# Side-chain replacements in a minibinder for a dienelactone hydrolase family protein

The target, a dienelactone hydrolase family protein from Maricaulaceae: MAQFEFESRQALYSDILAQDDRTPFATVFDWEAQGMAHPVLVKGEGPGIILMHELPGFVPEFWRLANWIVAAGFRVYAPALYDAAGTPHEELVEIHGKVGGMARACVSREIRLFAKSGGSPISDWLRTLAREVHEECGGPGVGAVGLCLTGNFAWSVAVEPSVIAAVAGEPALPFNAAGSIHLDPDEAEALSQRENLEVMALRFDGDPSCKAARFAALEDLLGDRLETRVLPDAAKNPQGNPFPHAVLTKDLIAEDGQPTLEAARDVLAFLSYRL

The starting minibinder, 75 residues long: MKEQIDELAPNFTEEQKELILEVLEEFDVDDDDVKDVVDALKDVLKGKDVDVDDDDEDRGFVVFIIFMKLSSLPV

Here is the predicted structure of the unmutated complex.
Amino acid sequence: MAQFEFESRQALYSDILAQDDRTPFATVFDWEAQGMAHPVLVKGEGPGIILMHELPGFVPEFWRLANWIVAAGFRVYAPALYDAAGTPHEELVEIHGKVGGMARACVSREIRLFAKSGGSPISDWLRTLAREVHEECGGPGVGAVGLCLTGNFAWSVAVEPSVIAAVAGEPALPFNAAGSIHLDPDEAEALSQRENLEVMALRFDGDPSCKAARFAALEDLLGDRLETRVLPDAAKNPQGNPFPHAVLTKDLIAEDGQPTLEAARDVLAFLSYRL
Amino acid sequence: MKEQIDELAPNFTEEQKELILEVLEEFDVDDDDVKDVVDALKDVLKGKDVDVDDDDEDRGFVVFIIFMKLSSLPV
């Protein structure tokens, strides 16, 4: 890569990351597979990225991240994982986009599906979506970005060969086993044998939901195919969560030179490099 | 179940206790399991690891949900 082209791409990312666009995606379709159905919001053109929401859903900072990825040249698919197929767009964006924070987030028995390790129906459904996204968008493969609640699904979905780039922000599950990455033996074997896959994982050093032991387990499984970013707790947005957690969304400080903004830059560069 | 929470977590505010109760009821947590959930939650808030069986994914998930929601309450 010529030095001029590298510098031009860094300038592009700087222009993208200077924007604060929190507009929810306007287009939605339902995806049904393997006995599960959810709406999927979509925007952009280019290689496909599946972007999975955090525990409170589609918060404003989630849309900022989503729109950064779109501006970087991707078609971004955001599944509404708490919602039934057929839910009107207005309800999807109102419910998820409301400022009410984590305390008001919809919590139902159905969300228990996120707790299942290995053989998860959510992972199975996401793998079918990844295949469809690759067929629709073309290119060398698709990307998967998971955050907090969905952080582990970034790599569990990458068992699907169409996924060639995975980003796991603050993977918080399984919460009861900090050193676990919640793959059954067949999934772990399949993932360990992937040749055309790279994974980036990000966390704050002091995040109580995502500790060093989980990243160590990922390193053991993935080896050279894993990149990590461990940010100092002091880099957390003081207006964000009460503890360092959401590296790319709520706890990001959108100012030049901030470690969280540099982490977002690294994510855009990683996705561009792989796709 | 509210009485159990009052006994197990006397130092929590009423708002915190109401939030815990809401999640325990939403997830249909058995009265027999409440102590384990509250004890694990107290450990996590003190910076310790979750003290529930690694194989009890449902209970671990309930603790996760409560921890995340409590952390969102104003100080």
């Amino acid at each position: 890569m010529a030095q001029f082209e590298f510098e031009s791409r860094q300038a592009l990312y700087s222009d993208i990351l200077a924007q604060d666009d929190r507009t929810p995606f306007a287009t939605v379709f339902d995806w049904e597979a393997q006995g599960m159905a959810h709406p999927v919001l979509v925007k952009g053109e280019g290689p496909g990225i599946i972007l999975m929401h955090e525990l409170p859903g589609f918060v404003p900072e989630f849309w900022r991240l989503a729109n950064w990825i779109v501006a970087a040249g991707f078609r971004v698919y955001a599944p509404a994982l708490y919602d039934a197929a057929g839910t009107p767009h207005e309800e999807l964006v109102e419910i998820h986009g409301k400022v009410g924070g984590m305390a008001r987030a919809c919590v139902s028995r159905e969300i228990r599906l996120f707790a299942k390790s290995g053989g998860s129906p959510i992972s199975d459904w996401l793998r079918t979506l990844a295949r469809e996204v690759h067929e629709e968008c073309g290119g060398p493969g698709v990307g998967a970005v998971g955050l907090c609640l969905t952080g582990n699904f970034a790599w569990s979905v990458a068992v699907e060969p169409s996924v060639i780039a995975a980003v796991a922000g603050e993977p918080a599950l399984p919460f009861n086993a900090a050193g676990s990455i919640h793959l059954d033996p067949d999934e772990a074997e399949a993932l360990s044998q992937r040749e055309n896959l790279e994974v980036m994982a990000l966390r704050f050093d002091g995040d109580p939901s995502c500790k060093a032991a989980r990243f160590a387990a990922l390193e053991d499984l993935l080896g050279d195919r894993l990149e990590t970013r461990v940010l100092p707790d002091a880099a957390k947005n003081p207006q964000g969560n009460p503890f360092p957690h959401a590296v790319l969304t709520k706890d990001l400080i959108a100012e030049d030179g901030q470690p969280t903004l540099e982490a977002a830059r690294d994510v855009l560069a990683f996705l561009s490099y792989r796709l | 179940m509210k009485e159990q929470i009052d006994e197990l977590a006397p130092n929590f505010t009423e708002e915190q206790k109401e939030l815990i109760l809401e999640v325990l009821e939403e997830f249909d947590v058995d009265d027999d399991d409440v102590k384990d959930v509250v004890d694990a939650l107290k450990d996590v808030l003190k910076g310790k690891d979750v003290d529930v069986d690694d194989d009890d994914e449902d209970r671990g998930f309930v603790v996760f949900i409560i921890f995340m929601k409590l952390s969102s309450l104003p100080v």

The binder's fourth helix lies against a largely hydrophobic target surface that includes L55, M102, I111, L173, F175 and F243. The preceding binder loop runs past target N176, and the second helix approaches target V107 and R112.

All structures and binding outcomes here are predictions, with no experiment behind them. Each design is built on, and compared with, the best so far, called the incumbent.

## Design 1: V52I/S71N

Problem: Does V52I/S71N leave the binder binding better or worse than the starting design?

Solution: Far worse, by prediction. In the incumbent, loop residue V52 rests on target N176, and S71, in the fourth helix, on target F243. Both side chains grow, and no reliable pose emerges, so this pair cannot tell us which replacement is responsible.

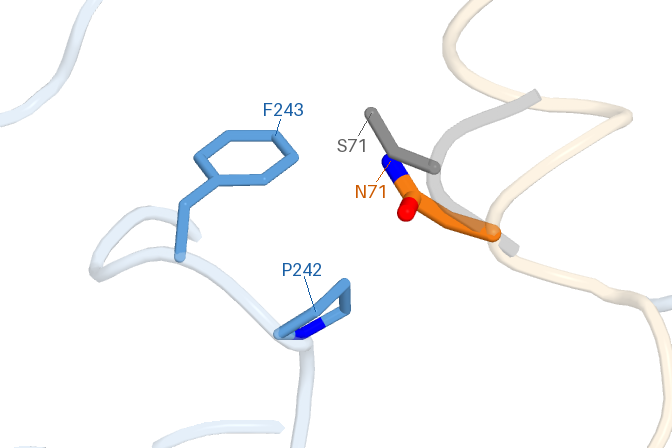
S71N near target P242 and F243, with the old side chain gray, the new one orange and target residues blue. Dashes in these pictures mark polar contacts in a single prediction; the text counts only contacts that most of the models share.

## Design 2: G60N/S72Y

Problem: What does G60N/S72Y do to complex formation?

Solution: It is predicted to be disfavoured. Both positions lie in the fourth helix. G60 grazes target F175 and N176, whereas N60 grazes only F175. The bulky Y72 meets target P56, where serine meets M102. The pose shifts, and binder F27 and V50 lose contact with target I111 and F175, respectively. Either added side chain could be the cause.

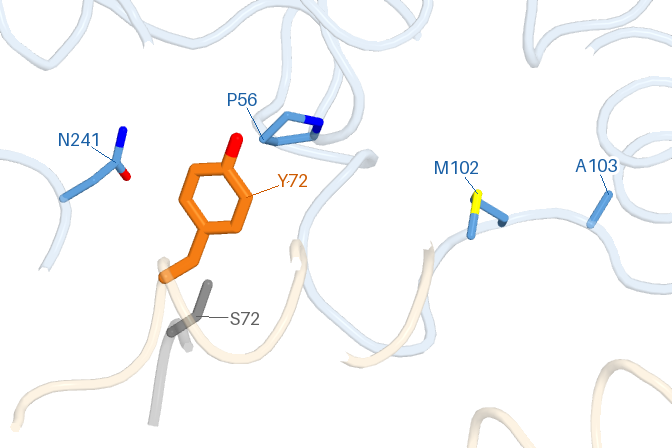
S72Y with target P56, M102, A103 and N241.

## Design 3: F64V

Problem: Is F64V better, worse or a tie?

Solution: Far worse in predicted binding. From the middle of the fourth helix, F64 covers target A172, L173 and F175. The valine variant has no dependable pose. Valine is probably too short to fill that hydrophobic space, and it also suits helices poorly.

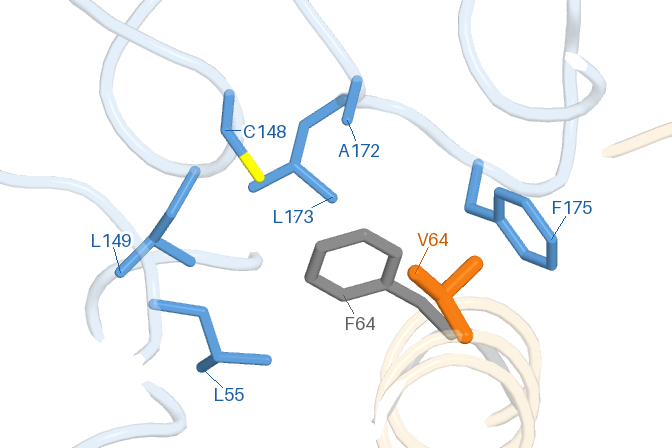
F64V laid onto the earlier design's pose, with target A172, L173 and F175.

## Design 4: K69Y

Problem: Does K69Y strengthen or weaken binding?

Solution: It is expected to weaken it. K69, in the fourth helix, hydrogen-bonds to the backbone of target M102, A103 and A105. Tyrosine lies against target L55 and M102 but makes none of those bonds. A new salt bridge from binder D58 to target K116 does not rescue the design. Lysine's flexible, charged tip may suit these backbone carbonyls better than a rigid ring.

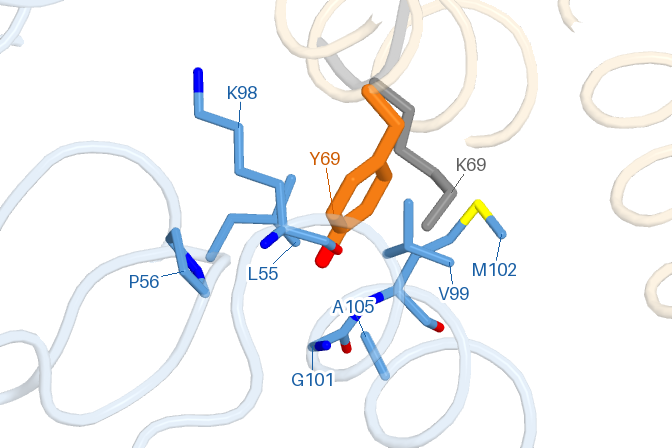
K69Y with target L55, M102 and A105.

## Design 5: V52F

Problem: How does V52F affect complex formation?

Solution: It is predicted to be strongly disfavoured. The loop valine sits against target N176, and with phenylalanine there the binder finds no convincing placement. The likely inference is that this spot has little room for a larger side chain.

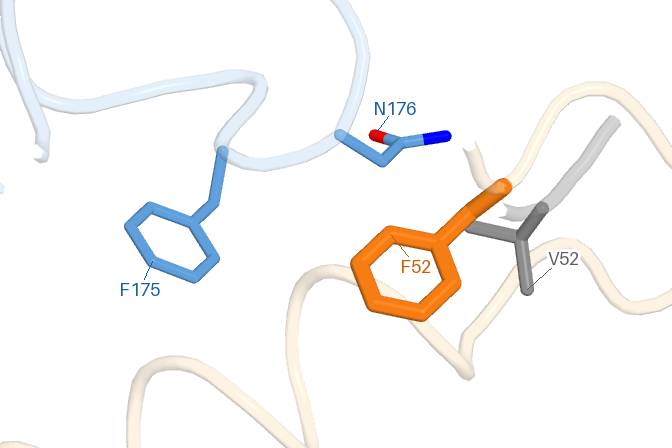
V52F beside target F175 and N176.

## Design 6: E26D/D54E

Problem: Would you tag E26D/D54E better, worse or a tie?

Solution: Better, as modelled, and it becomes the incumbent. In the second helix, E26 touches target V107 and S108, whereas the shorter D26 hydrogen-bonds through its backbone to target R112. In the loop, E54 keeps aspartate's backbone bond to target N176 and also reaches A177. A few contacts disappear, including binder M68 with target M102. Both replacements preserve charge while adjusting reach, and neither can take the credit alone.

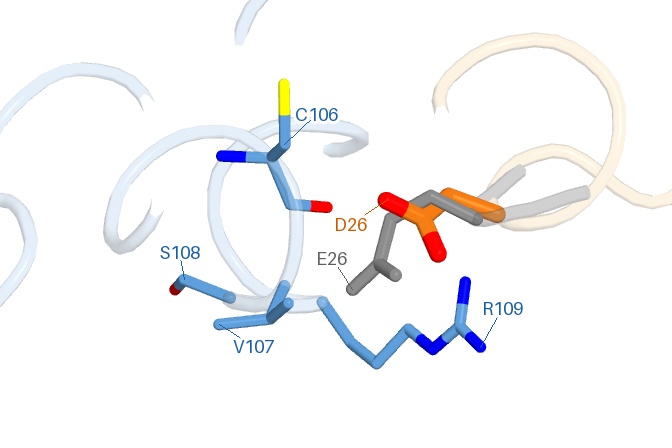
E26D with target C106, V107, S108 and R109.

## Design 7: F64H/K69V

Problem: Does F64H/K69V bind better or worse than the incumbent?

Solution: Far worse, by prediction, with no trustworthy pose. Histidine brings polarity to a position where F64 now touches target C148, L149, A172, L173 and F175. Valine cannot supply K69's side-chain bond to the target M102 backbone. Either loss could matter.

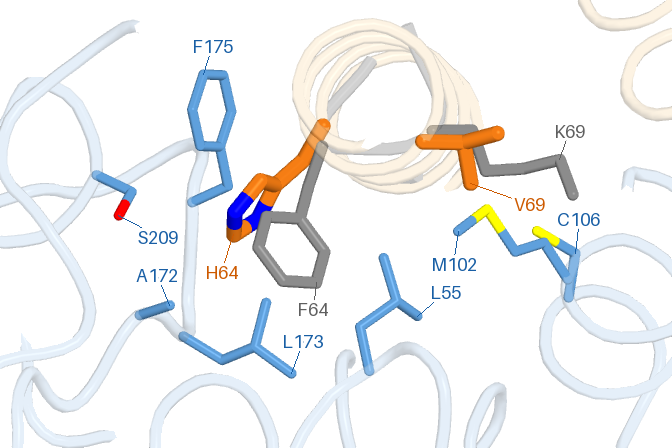
F64H/K69V with target M102, C106, A172, L173 and F175.

## Design 8: F61L

Problem: What do you expect of F61L for complex formation?

Solution: It is predicted to be disfavoured. F61, in the fourth helix, spans target I111, F114, A115, L149 and L173. Leucine loses F114 and L149, and binder K69 loses its bond to the target M102 backbone. A smaller hydrophobic side chain apparently underfills this pocket.

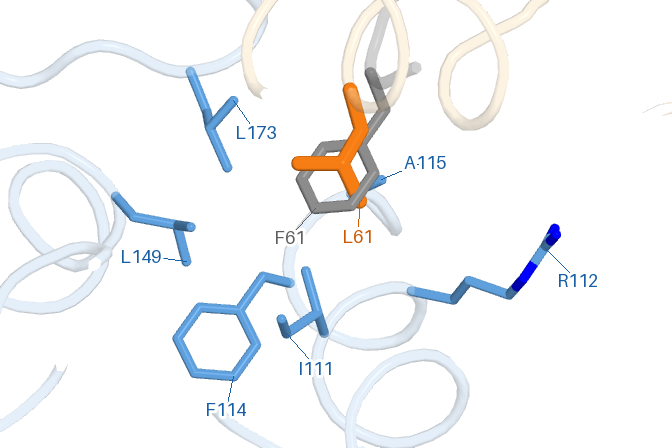
F61L among target I111, F114, A115, L149 and L173.

## Design 9: E54V

Problem: Which tag fits E54V: better, worse or tie?

Solution: Far worse in computed binding. E54 touches target N176 and A177, but valine holds no lasting contact. Binder D53 and D56 also lose their backbone bonds to N176. Since these bonds use the main chain, a branched, nonpolar side chain may act by changing the loop's shape.

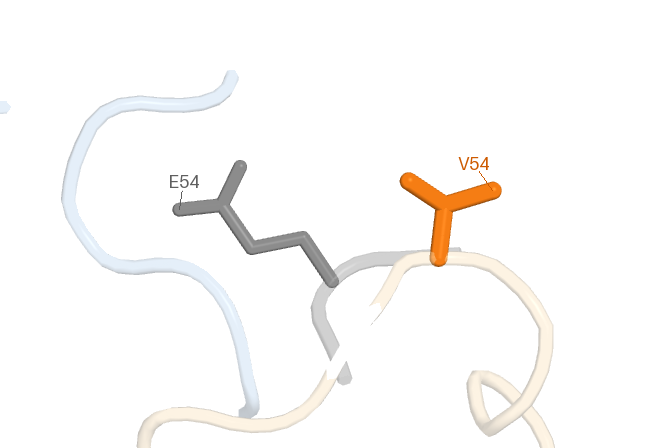
E54V, with the old binder laid onto the new pose and no target residue near enough to draw.

## Design 10: F27D/V63L

Problem: Does F27D/V63L help or hurt binding?

Solution: It is predicted to hurt greatly. In the second helix, D27 trades phenylalanine's packing on target R112 for a salt bridge with it. In the fourth, L63 touches target F175, as valine does. Binder D26 loses its bond to R112, and binder F61 loses target F114. The two effects cannot be separated, but a new salt bridge evidently guarantees no gain.

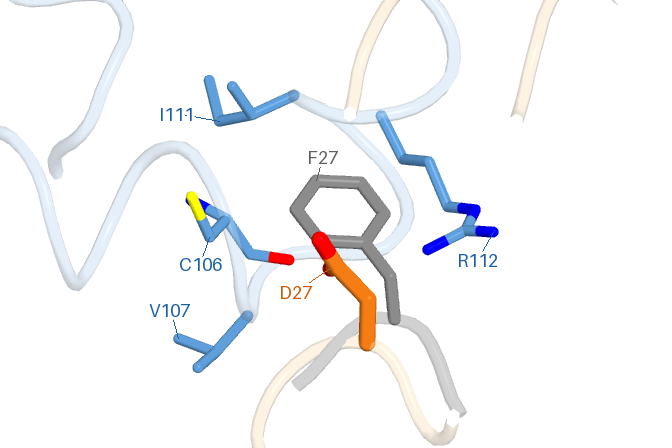
F27D with target V107, I111 and R112.

## Design 11: E54L

Problem: Is complex formation favoured or disfavoured by E54L?

Solution: Strongly disfavoured, according to the prediction. No credible pose remains to compare with glutamate's contacts at target N176 and A177. Leucine lacks valine's branching next to the backbone, so their shared loss of an acidic, polar group is the simpler explanation for both results.

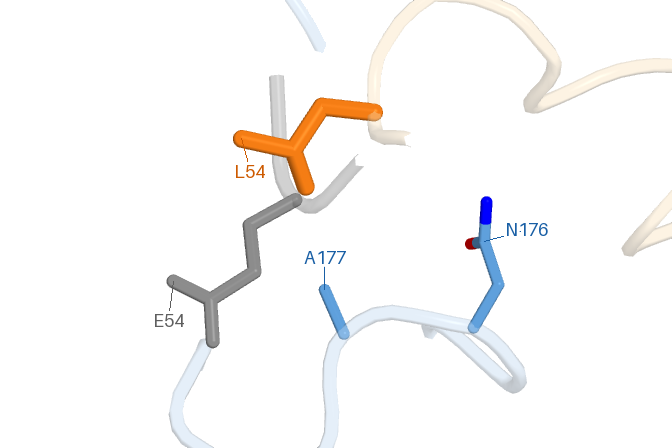
E54L near target N176 and A177.

## Design 12: E57D

Problem: Is E57D better, worse or tied?

Solution: Far worse, as modelled. Early in the fourth helix, E57 hydrogen-bonds to both the backbone and side chain of target S117. Aspartate merely brushes target K116 and N176, and binder D26 and D56 lose their backbone bonds to the target. The charge is unchanged, so the missing methylene probably leaves S117 out of reach.

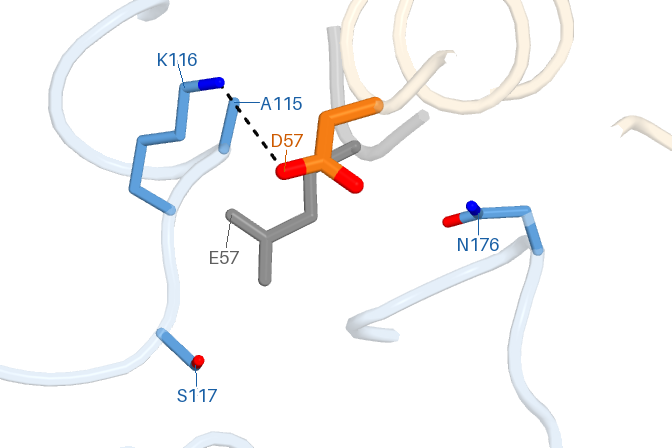
E57D with target K116, S117 and N176.

## Design 13: S71N

Problem: Does S71N leave binding better or worse?

Solution: Better, by prediction, and it joins E26D/D54E in the incumbent. Serine and asparagine both rest against target P242 and F243, so the contacts do not explain the gain. The result casts suspicion on V52I in design 1, although the background differs.

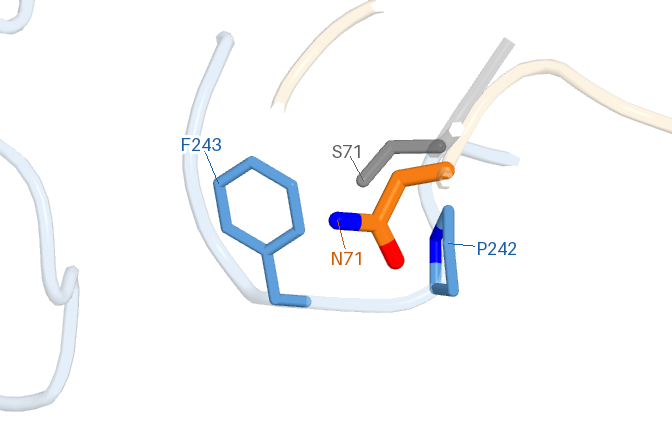
S71N beside target P242 and F243.

## Design 14: V52I/F61L

Problem: What is the outcome of V52I/F61L for complex formation?

Solution: It is predicted to be strongly disfavoured. I52 keeps valine's contact with target N176. L61 picks up target R112 but again gives up F114 and L149, while binder I65 loses target L55. The underfilled pocket is a plausible cause, though isoleucine may contribute.

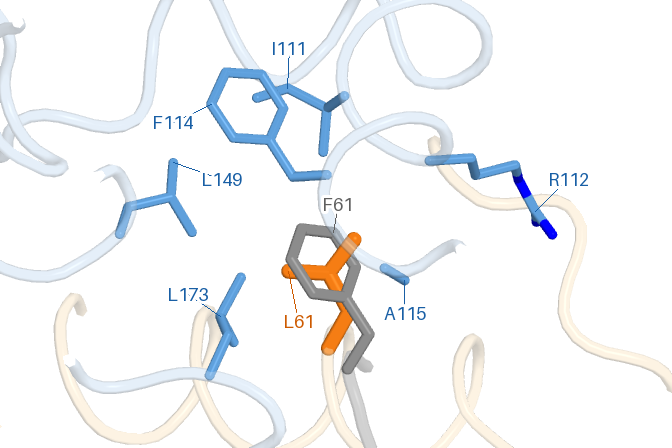
F61L with target I111, R112, F114, L149 and L173.

## Design 15: F61L

Problem: On the incumbent carrying N71, is F61L better, worse or a tie?

Solution: Far worse in predicted binding. Leucine once more touches target R112 and misses F114 and L149. This replacement alone is enough for a large loss, so design 14 says little about V52I.

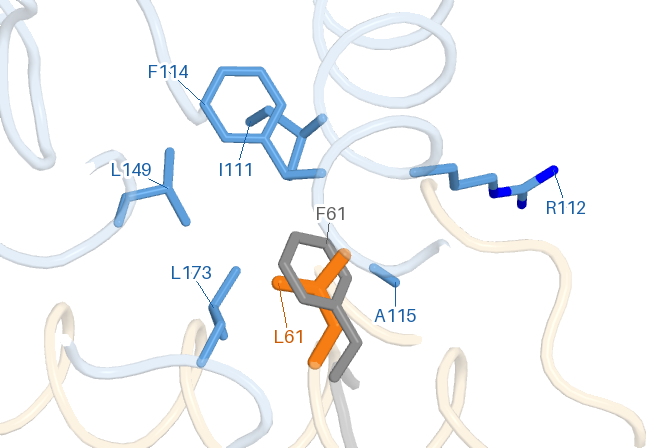
F61L with target R112, F114, A115, L149 and L173.

## Design 16: M68H/K69Y

Problem: Does M68H/K69Y bind better or worse than the incumbent?

Solution: Worse, by prediction. In the fourth helix, M68 lies against target L55 and F243. Histidine keeps L55, exchanges F243 for H245 and hydrogen-bonds to target S209. This time Y69 retains lysine's contacts with target M102 and C106, including the bond to the M102 backbone. Lost bonding at position 69 therefore cannot explain this result, and neither replacement is isolated here.

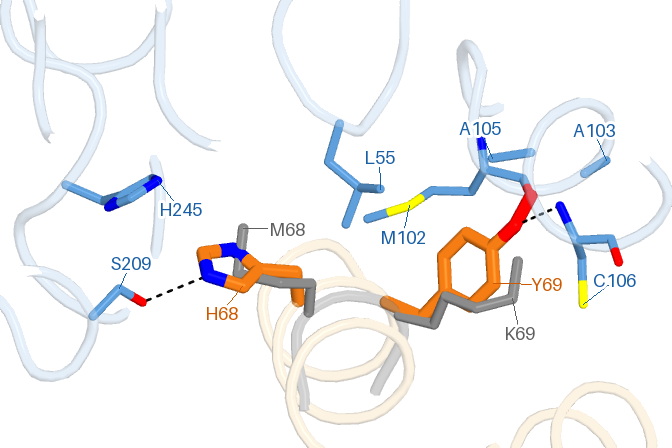
M68H/K69Y with target L55, M102, C106, S209 and H245.

## The final design

The best overall is design 13, carrying E26D/D54E/S71N: MKEQIDELAPNFTEEQKELILEVLEDFDVDDDDVKDVVDALKDVLKGKDVDVDEDDEDRGFVVFIIFMKLNSLPV

It has a confidently modelled interface and is predicted to bind better than the starting design.

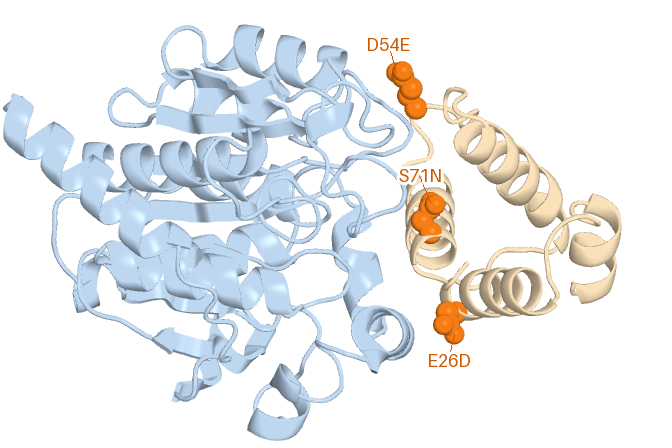
The final complex, with the target pale blue, the binder pale orange and the side chains that differ from the start as orange spheres.

## What this target wants

The predictions favour a hydrophobic fourth helix with phenylalanines at binder positions 61 and 64. F61 reaches target F114 and L149, while F64 covers target A172, L173 and F175. Binder V63, I65, F67 and M68 extend this surface, though none is tested alone.

Around that core, they favour polar side chains of suitable reach: binder E57 for target S117, K69 for the target M102 backbone, and N71 beside target P242 and F243. The binder loop along target N176 does best with valine at 52 and an acidic residue at 54. Binder D26, near target R112, is supported only together with E54.

The predictions argue against shrinking either central phenylalanine, shortening E57, putting a nonpolar residue at 54, or placing an aromatic ring at 52 or 69. A new hydrogen bond or salt bridge is not enough to expect stronger binding when established contacts are lost.